Binder design against a spore photoproduct lyase family protein

A phenylalanine on one of the target's strands marked the binding site, its ring in contact with several residues of the starting binder, a 93-residue minibinder. The target was a spore photoproduct lyase family protein from Eubacteriales, possibly a single domain of it. Every structure described here, and every gain, loss or lack of change, came from computation rather than measurement.

Target sequence: SEGYQIGFIIAPVFLYEGWKEEYKNLIISIKEALPKDFDKKIIFEVISHRYTTKAKNRILEIYPDTLLPMENEDRKFKYGQFGYGKYVYDKEQLDDMKEFFLKEINGVFKNSLIKYII

Starting binder: QSPPSPSVFVFRRRGPVVLAYNANDDDDDDDDDDFDIDDVAARAKNGSTEELIAAFARRLSKASSSIDDDDDDADDELDDVLDFLELLLAAMQ

The two are predicted to dock like this:
């Protein structure tokens, strides 16, 4: 057998109204895209949407009509390790997201490793 | 049948995004680590989105190897890469 180990990165995760049903459907779609007898370990990495001040400004300059949800007031501001600003979901939202993805991925995949949910 | 290289799949055009990759691929032959957002915008405008997505997935997988799941500061290495993905999503709408 070959040494392939498939990984999936679910990113960015947006926490909008109805997001749980849509991400549940995504997780099911991933399983349905795999062979029926696929029983190798599958790695999942889940990353919530975040943006830096620099990226938001540049994206809006290039794509002023973007639908990306980058409203600063909906986020928690953080300084990064090098002093730049970034906007992330608050702790309560992130905890809810972590609980959701742990439950749904483990419920759909028997042999999964969730590397991180951040 | 060749083993899949690091590859990226976007399963949905307007909904949730997922990227698929081969976790056993130890390829470190990526381009520049400090993607310039202006350069990414120009390359996306010229139709190179699939190659950018593959480079993004490879760099994200490499950056994630140092993530500490209890420490928000440990994810700073992902900021540049995630800025890439966000730019690509804006370009693809």
């Amino acid at each position: 057998s070959e040494g392939y180990q498939i990984g999936f990165i679910i990113a960015p995760v947006f926490l909008y109204e109805g997001w749980k049903e849509e991400y549940k459907n995504l997780i099911i779609s991933i399983k349905e895209a795999l062979p029926k007898d696929f029983d190798k370990k599958i790695i999942f990495e889940v990353i919530s949407h975040r943006y830096t001040t620099k990226a938001k400004n540049r994206i809006l300059e290039i794509y002023p009509d973007t639908l990306l949800p980058m409203e600063n007031e909906d986020r928690k501001f953080k300084y990064g390790q090098f002093g730049y600003g970034k906007y992330v979901y608050d702790k309560e939202q992130l905890d809810d997201m972590k609980e959701f993805f742990l439950k749904e991925i483990n419920g759909v995949f028997k042999n999964s490793l969730i590397k991180y949910i951040i | 049948q060749s083993p899949p290289s690091p590859s990226v799949f976007v399963f949905r055009r307007r909904g949730p995004v997922v990227l698929a990759y081969n976790a056993n691929d130890d390829d470190d032959d990526d381009d520049d680590d400090d993607f310039d957002i202006d350069d990414v915008a120009a390359r996306a405008k010229n139709g190179s989105t699939e190659e950018l997505i593959a480079a993004f997935a490879r760099r994200l997988s490499k950056a994630s190897s140092s993530i500490d799941d209890d420490d928000d500061d440990a994810d700073d290495e992902l900021d540049d890469v995630l800025d890439f993905l966000e730019l690509l999503l804006a370009a693809m709408q």

That phenylalanine was target F8. The binder's second strand paired with it and its neighbours, forming backbone hydrogen bonds to target G7, I9 and A11. The binder's third helix ran from target K86 and R50 toward I59 and Y63. A script chose the mutations, and each mutant was compared with the parent sequence, the best design up to that point. Mutations always refer to the binder.

The first mutant combined Q1M and I67M in loops with D79F and E86P in the third helix, and it ranked lower. No reliable binding pose emerged. In the parent sequence, I67 had rested on target Y116 and I118, D79 had paired with target K86, and E86 had hydrogen-bonded to target H49. A proline within a helix was a plausible culprit, though it was not tested alone. The starting sequence remained the parent.

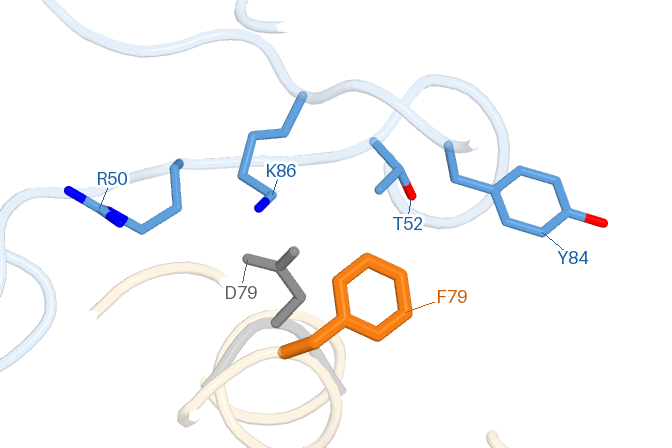
D79F near target R50, T52, Y84 and K86, with the old side chain gray, the new one orange and the target's residues blue. Throughout, dashed lines are the polar contacts of just the one model drawn; the text counts only contacts that most of the models share.

P4D, in the N-terminal loop, left predicted affinity about the same. The proline had only grazed target Y4, and the aspartate made no lasting contact, so there was apparently little to lose. The mutation was not kept.

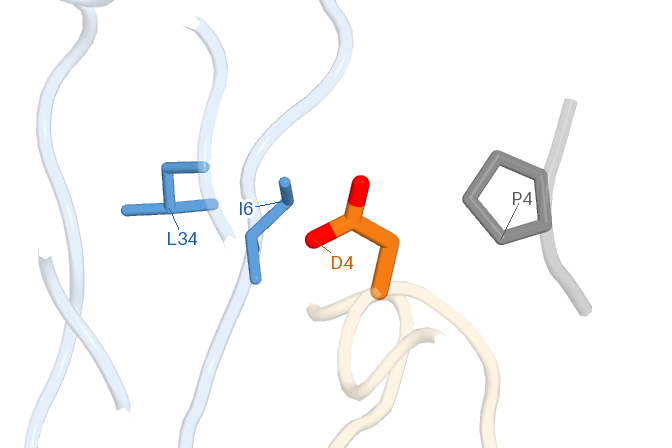
P4D near target I6 and L34, with the old binder laid onto the new pose.

P16T, in the second strand, was expected to enhance affinity. The proline had leaned on target E22, Y23 and L26. Threonine instead packed against target P12 and Y23 and hydrogen-bonded to the P12 backbone and to Y23. Proline lacks a backbone NH and fits strands poorly, whereas β-branched residues favor them, so a more regular strand may have mattered as much as the new bonds. This mutant became the parent sequence.

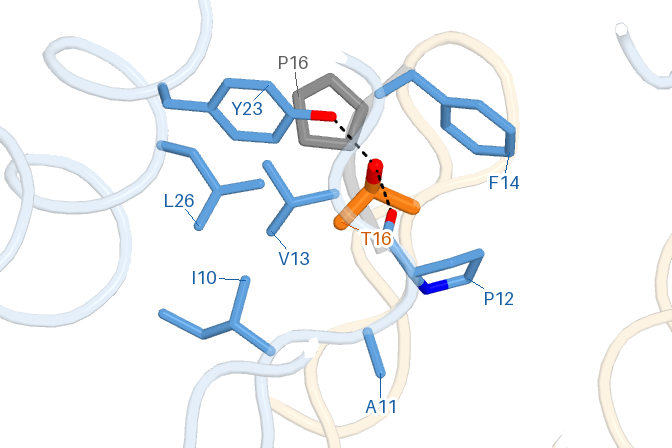
P16T with target P12, Y23, L26 and their neighbours.

Y21F in the second strand and D79L in the third helix together ranked level with the parent sequence. Phenylalanine kept the tyrosine's packing on target G7, F8 and I9 but lacked the hydroxyl that had bonded to target E45. Leucine gave up the salt bridge to target K86 and lay against R50, T52 and K86. Either those polar contacts were dispensable or packing made up for them. Neither mutation was retained.

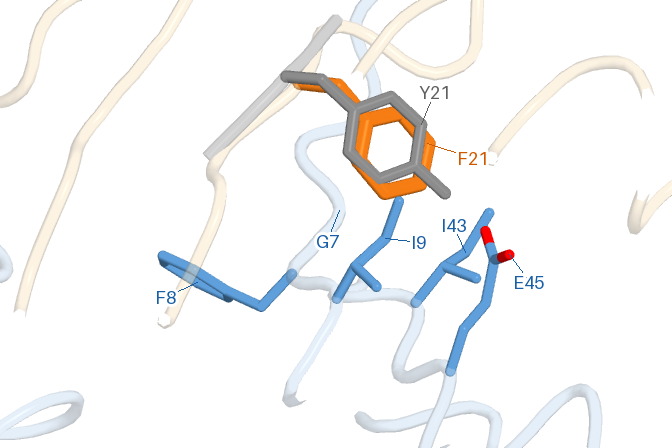
Y21F with target G7, F8, I9, I43 and E45.

A mutant carrying A20I in the second strand and D38E in the first helix was neither a better nor a poorer predicted binder. Isoleucine met target F8, as alanine had, while binder Y21 lost its contact with that ring. The longer glutamate did not maintain the salt bridge to target R58. The parent sequence stayed as it was.

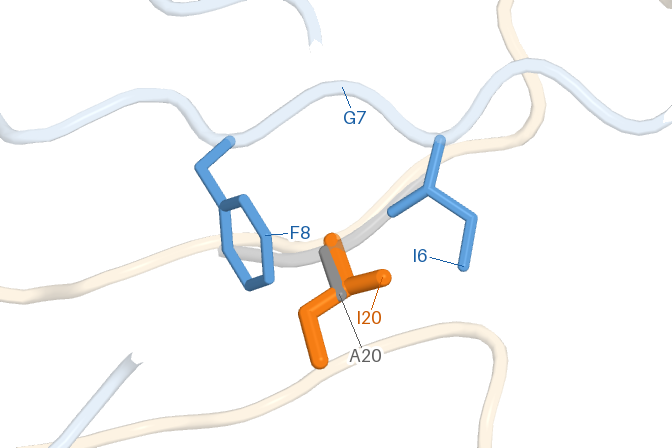
A20I beside target I6, G7 and F8.

V8Y in the first strand, D71E in a loop, and L82V and L87I in the third helix made no clear difference to the ranking. Positions 8 and 71 had no stable target contact before or after. The shorter V82 still reached target R50 but no longer I47, and I87 covered target I59 and Y63 as leucine had. These modest aliphatic changes seemed tolerated and were set aside.

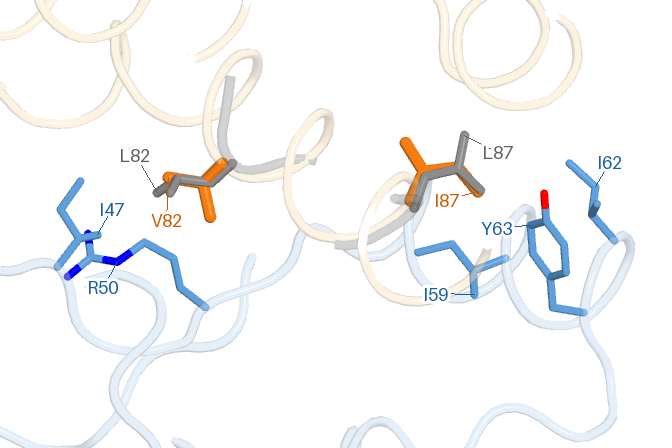
L87I and L82V with target I47, R50, I59, I62 and Y63.

T16I and V18I, both in the second strand, were expected to leave affinity essentially unchanged. I16 lost the threonine's hydrogen bonds and packed on target Y23 and L26, while I18 occupied the same hydrophobic patch as valine, formed by target F8, L26 and I30. This suggested that position 16 could manage without a hydroxyl, at least in this pairing. The parent sequence kept T16 and V18.

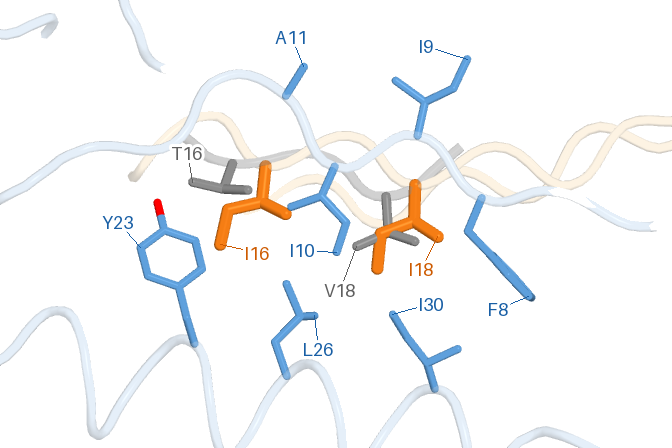
T16I and V18I with target F8, Y23, L26, I30 and nearby strand residues.

L60H, in the second helix, ranked about the same. Leucine had packed on target I9 and I47. Histidine kept I9, lost I47 and hydrogen-bonded to target E45 and Y116. At this border between nonpolar and polar surface, the exchange appeared to be an even one, and L60 stayed.

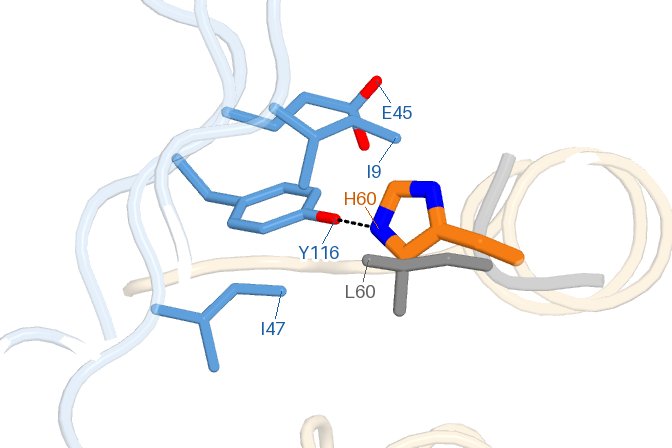
L60H among target I9, E45, I47 and Y116.

V17I, L19V and Y21F in the second strand, with A91S in the third helix, gave a better predicted binder. The three strand positions kept their backbone bonds to target A11, I9 and G7, and V19 added packing on I9. F21 again lacked the bond to target E45, and S91 touched target Y63 as alanine had. Elsewhere, binder D72 bonded to target K78 and binder D80 paired with target K54. A better-fitting strand was one possible reason, but no single mutation could be credited. All four entered the parent sequence.

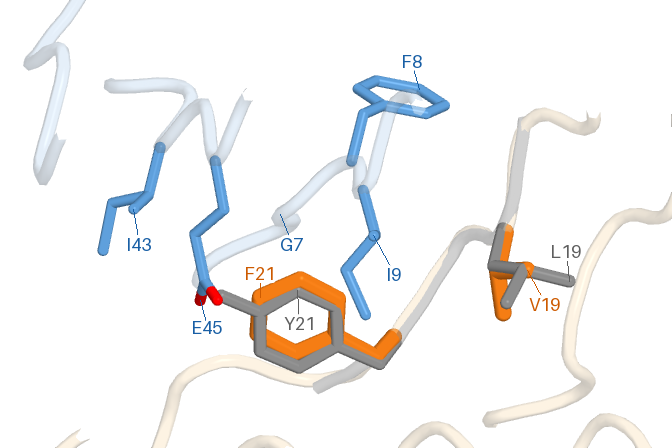
Y21F and L19V with target G7, F8, I9, I43 and E45.

The next mutant had S2P in the N-terminal loop, F9L and R12T in the first strand, and A20I in the second, and it ranked higher. Positions 2, 9 and 12 had previously made no persistent target contact. Now P2 lay on target Y4 and I6, L9 settled against target F8, I30 and A33, and T12 brushed target L26. I20 reached target I6 as well as F8. Wider hydrophobic cover around F8 probably helped, although A20I had brought no gain in its earlier pairing. All four were carried forward.

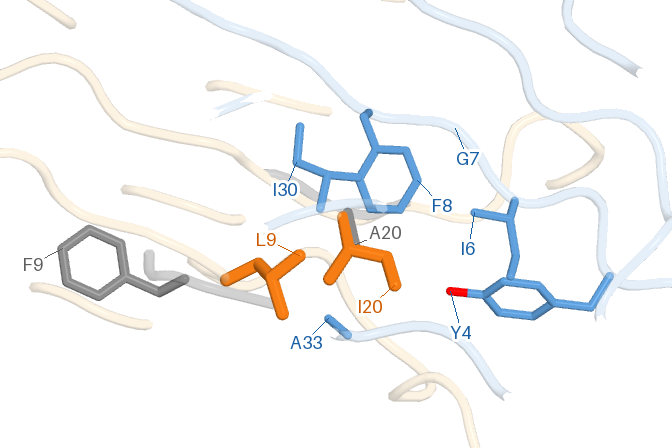
A20I and F9L with target Y4, I6, G7, F8, I30 and A33.

R14Y, in the loop between the first two strands, was expected to reduce affinity. Arginine had touched only target Y16, whereas tyrosine also reached target F14, L67, L68 and P69. However, binder L9 lost its packing on target F8 and A33, and binder P3 lost a backbone bond to target Y4. The ring may have gained its contacts by drawing the strands out of a better position. R14 was kept.

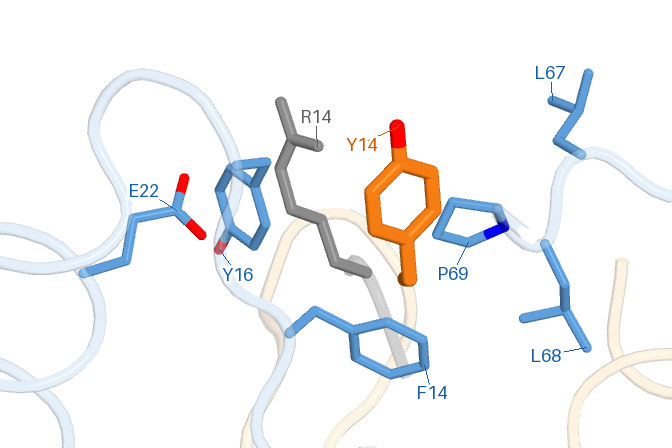
R14Y with target F14, Y16, E22, L67, L68 and P69.

V19I and N22D in the second strand, D75E in a loop and S91G in the third helix produced a poorer predicted binder. I19 kept its backbone bond to target I9 but not its packing. D22 scarcely met target Y4 and Q5, losing the asparagine's bond to the Q5 backbone, perhaps because a carboxylate cannot donate one. E75 retained the salt bridge to target K86 but lost that to R50, and G91 had little contact with target Y63. The blame could not be divided, and all were dropped.

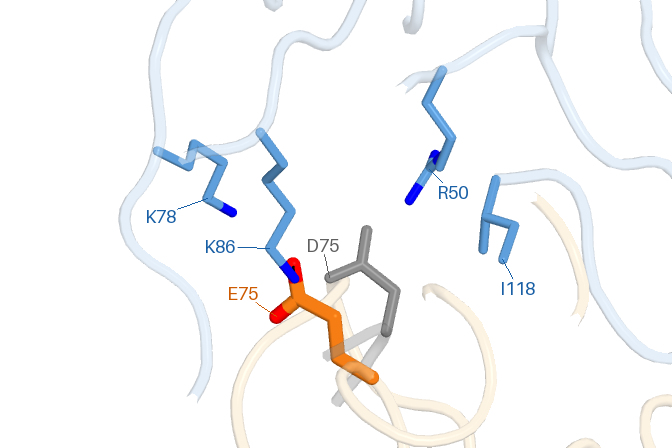
D75E with target R50, K78, K86 and I118.

With I20V in the second strand, A44L in the first helix, and N24V and D73S in loops, the design ranked lower. V20 still met target F8 but fell short of I6, and V24 lost the asparagine's bond to the target G3 backbone. L44 only skimmed target Y63, and S73, like the aspartate, was marginal at target Q81. A looser hold along the target's strand was a plausible cause. The parent sequence was unchanged.

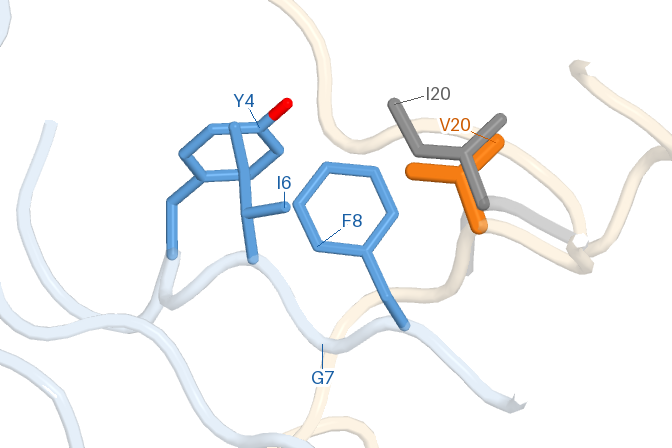
I20V with target Y4, I6, G7 and F8.

S64A, in the second helix, was expected to reduce affinity. Both serine and alanine packed on target Y116, so the local contacts did not explain the result. Farther away, binder P3 and D72 lost backbone bonds and V19 lost its packing on target I9, hinting at a shift in the pose. S64 stayed.

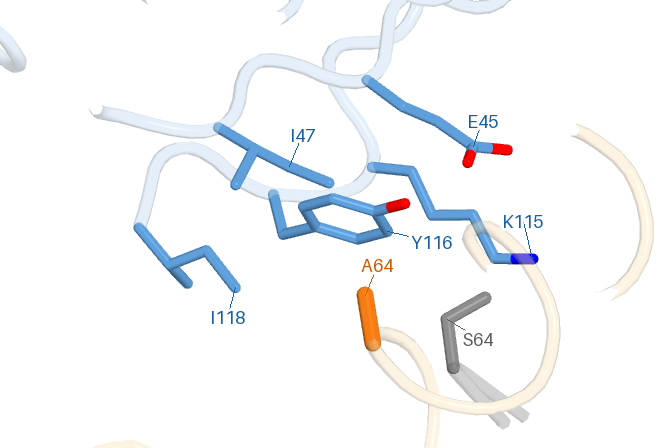
S64A near target E45, I47, K115, Y116 and I118.

E77N, in the third helix, had no appreciable effect on predicted affinity. The glutamate's hydrogen bond to target Q81 disappeared with nothing in its place, which suggested that it had contributed little. The mutation was not adopted.

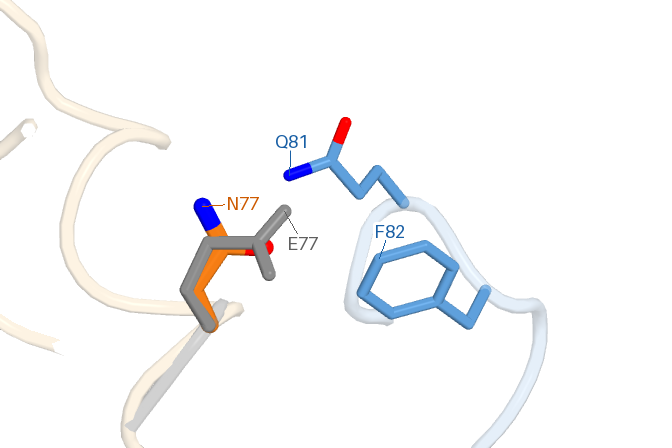
E77N near target Q81 and F82.

D72Q, in the loop before the third helix, and D79Y, within that helix, together ranked higher. Q72 exchanged a backbone bond to target K78 for bonds with target R50 and the L94 backbone, and packed on L94 and I118. Y79 gave up the salt bridge to target K86 and the bond to Y84, but hydrogen-bonded to R50 and packed against R50, T52, K86 and V88. Tyrosine can lie along the long stems of basic side chains while offering a hydroxyl, which the phenylalanine and leucine tried here could not offer. Binder D69 gained bonds to target K98 and I117, and binder R14 paired with target E22, while binder D75 lost its salt bridges. The loop seemed to have resettled, and the credit could not be split. Both mutations joined the parent sequence.

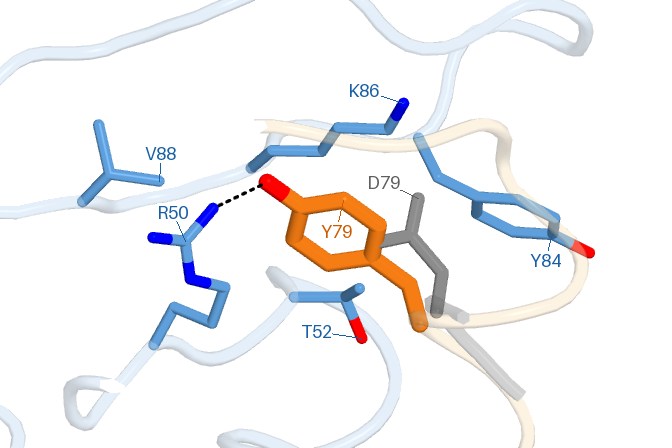
D79Y with target R50, T52, Y84, K86 and V88.

I67W in a loop, with D76Q, L87H and S91W in the third helix, made a far poorer predicted binder. The tryptophans reached no new partners, with W67 on target Y116 and I118 and W91 on target Y63. Q76 packed on target F82 and Y84 but lost the aspartate's salt bridge to K86 and its bond to the Q81 backbone. H87 kept target I59 but lost Y63. Added bulk, a lost charge and a polar ring on a hydrophobic patch may each have contributed. None was kept.

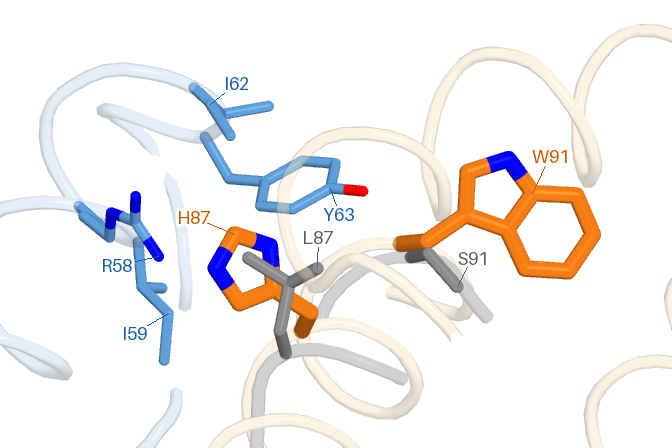
L87H and S91W with target R58, I59, I62 and Y63.

The best design overall was the D72Q and D79Y mutant, which also carried S2P, F9L, R12T, P16T, V17I, L19V, A20I, Y21F and A91S. It ranked far higher than the start, and its interface was predicted with confidence.

Final binder: QPPPSPSVLVFTRRGTIVVIFNANDDDDDDDDDDFDIDDVAARAKNGSTEELIAAFARRLSKASSSIDDDDQDADDELYDVLDFLELLLASMQ

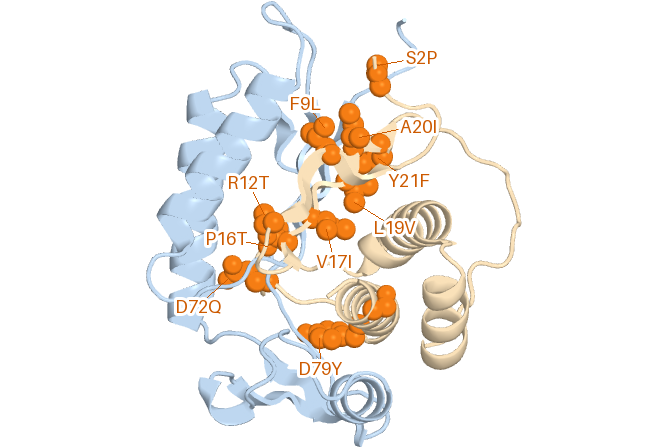
The whole final complex, with the target pale blue, the binder pale orange and the side chains that differ from the start as orange spheres.

The predictions favored a binder that paired its backbone with target Q5, G7, I9 and A11 and covered target I6, F8, I9, L26 and I30 with nonpolar side chains. That meant leucine at binder position 9, valine or isoleucine at 17 to 20, and an aromatic ring at 21, with a β-branched residue rather than proline at 16. Along the third helix, they favored aliphatic residues at 82 and 87, the latter against target I59 and Y63, and a small one at 91. Near the basic target residues R50 and K86, the preferred combination was Q72, D76 and Y79.

The predictions disfavored tyrosine at binder position 14 and alanine at 64, each tested alone. Less certainly, because they came in groups, they argued against proline within the third helix, tryptophan at 67 or 91, histidine at 87, and losing the asparagines at 22 and 24 or the charge at 76. Extra contacts alone did not ensure a better predicted binder, particularly when packing around target F8 was lost.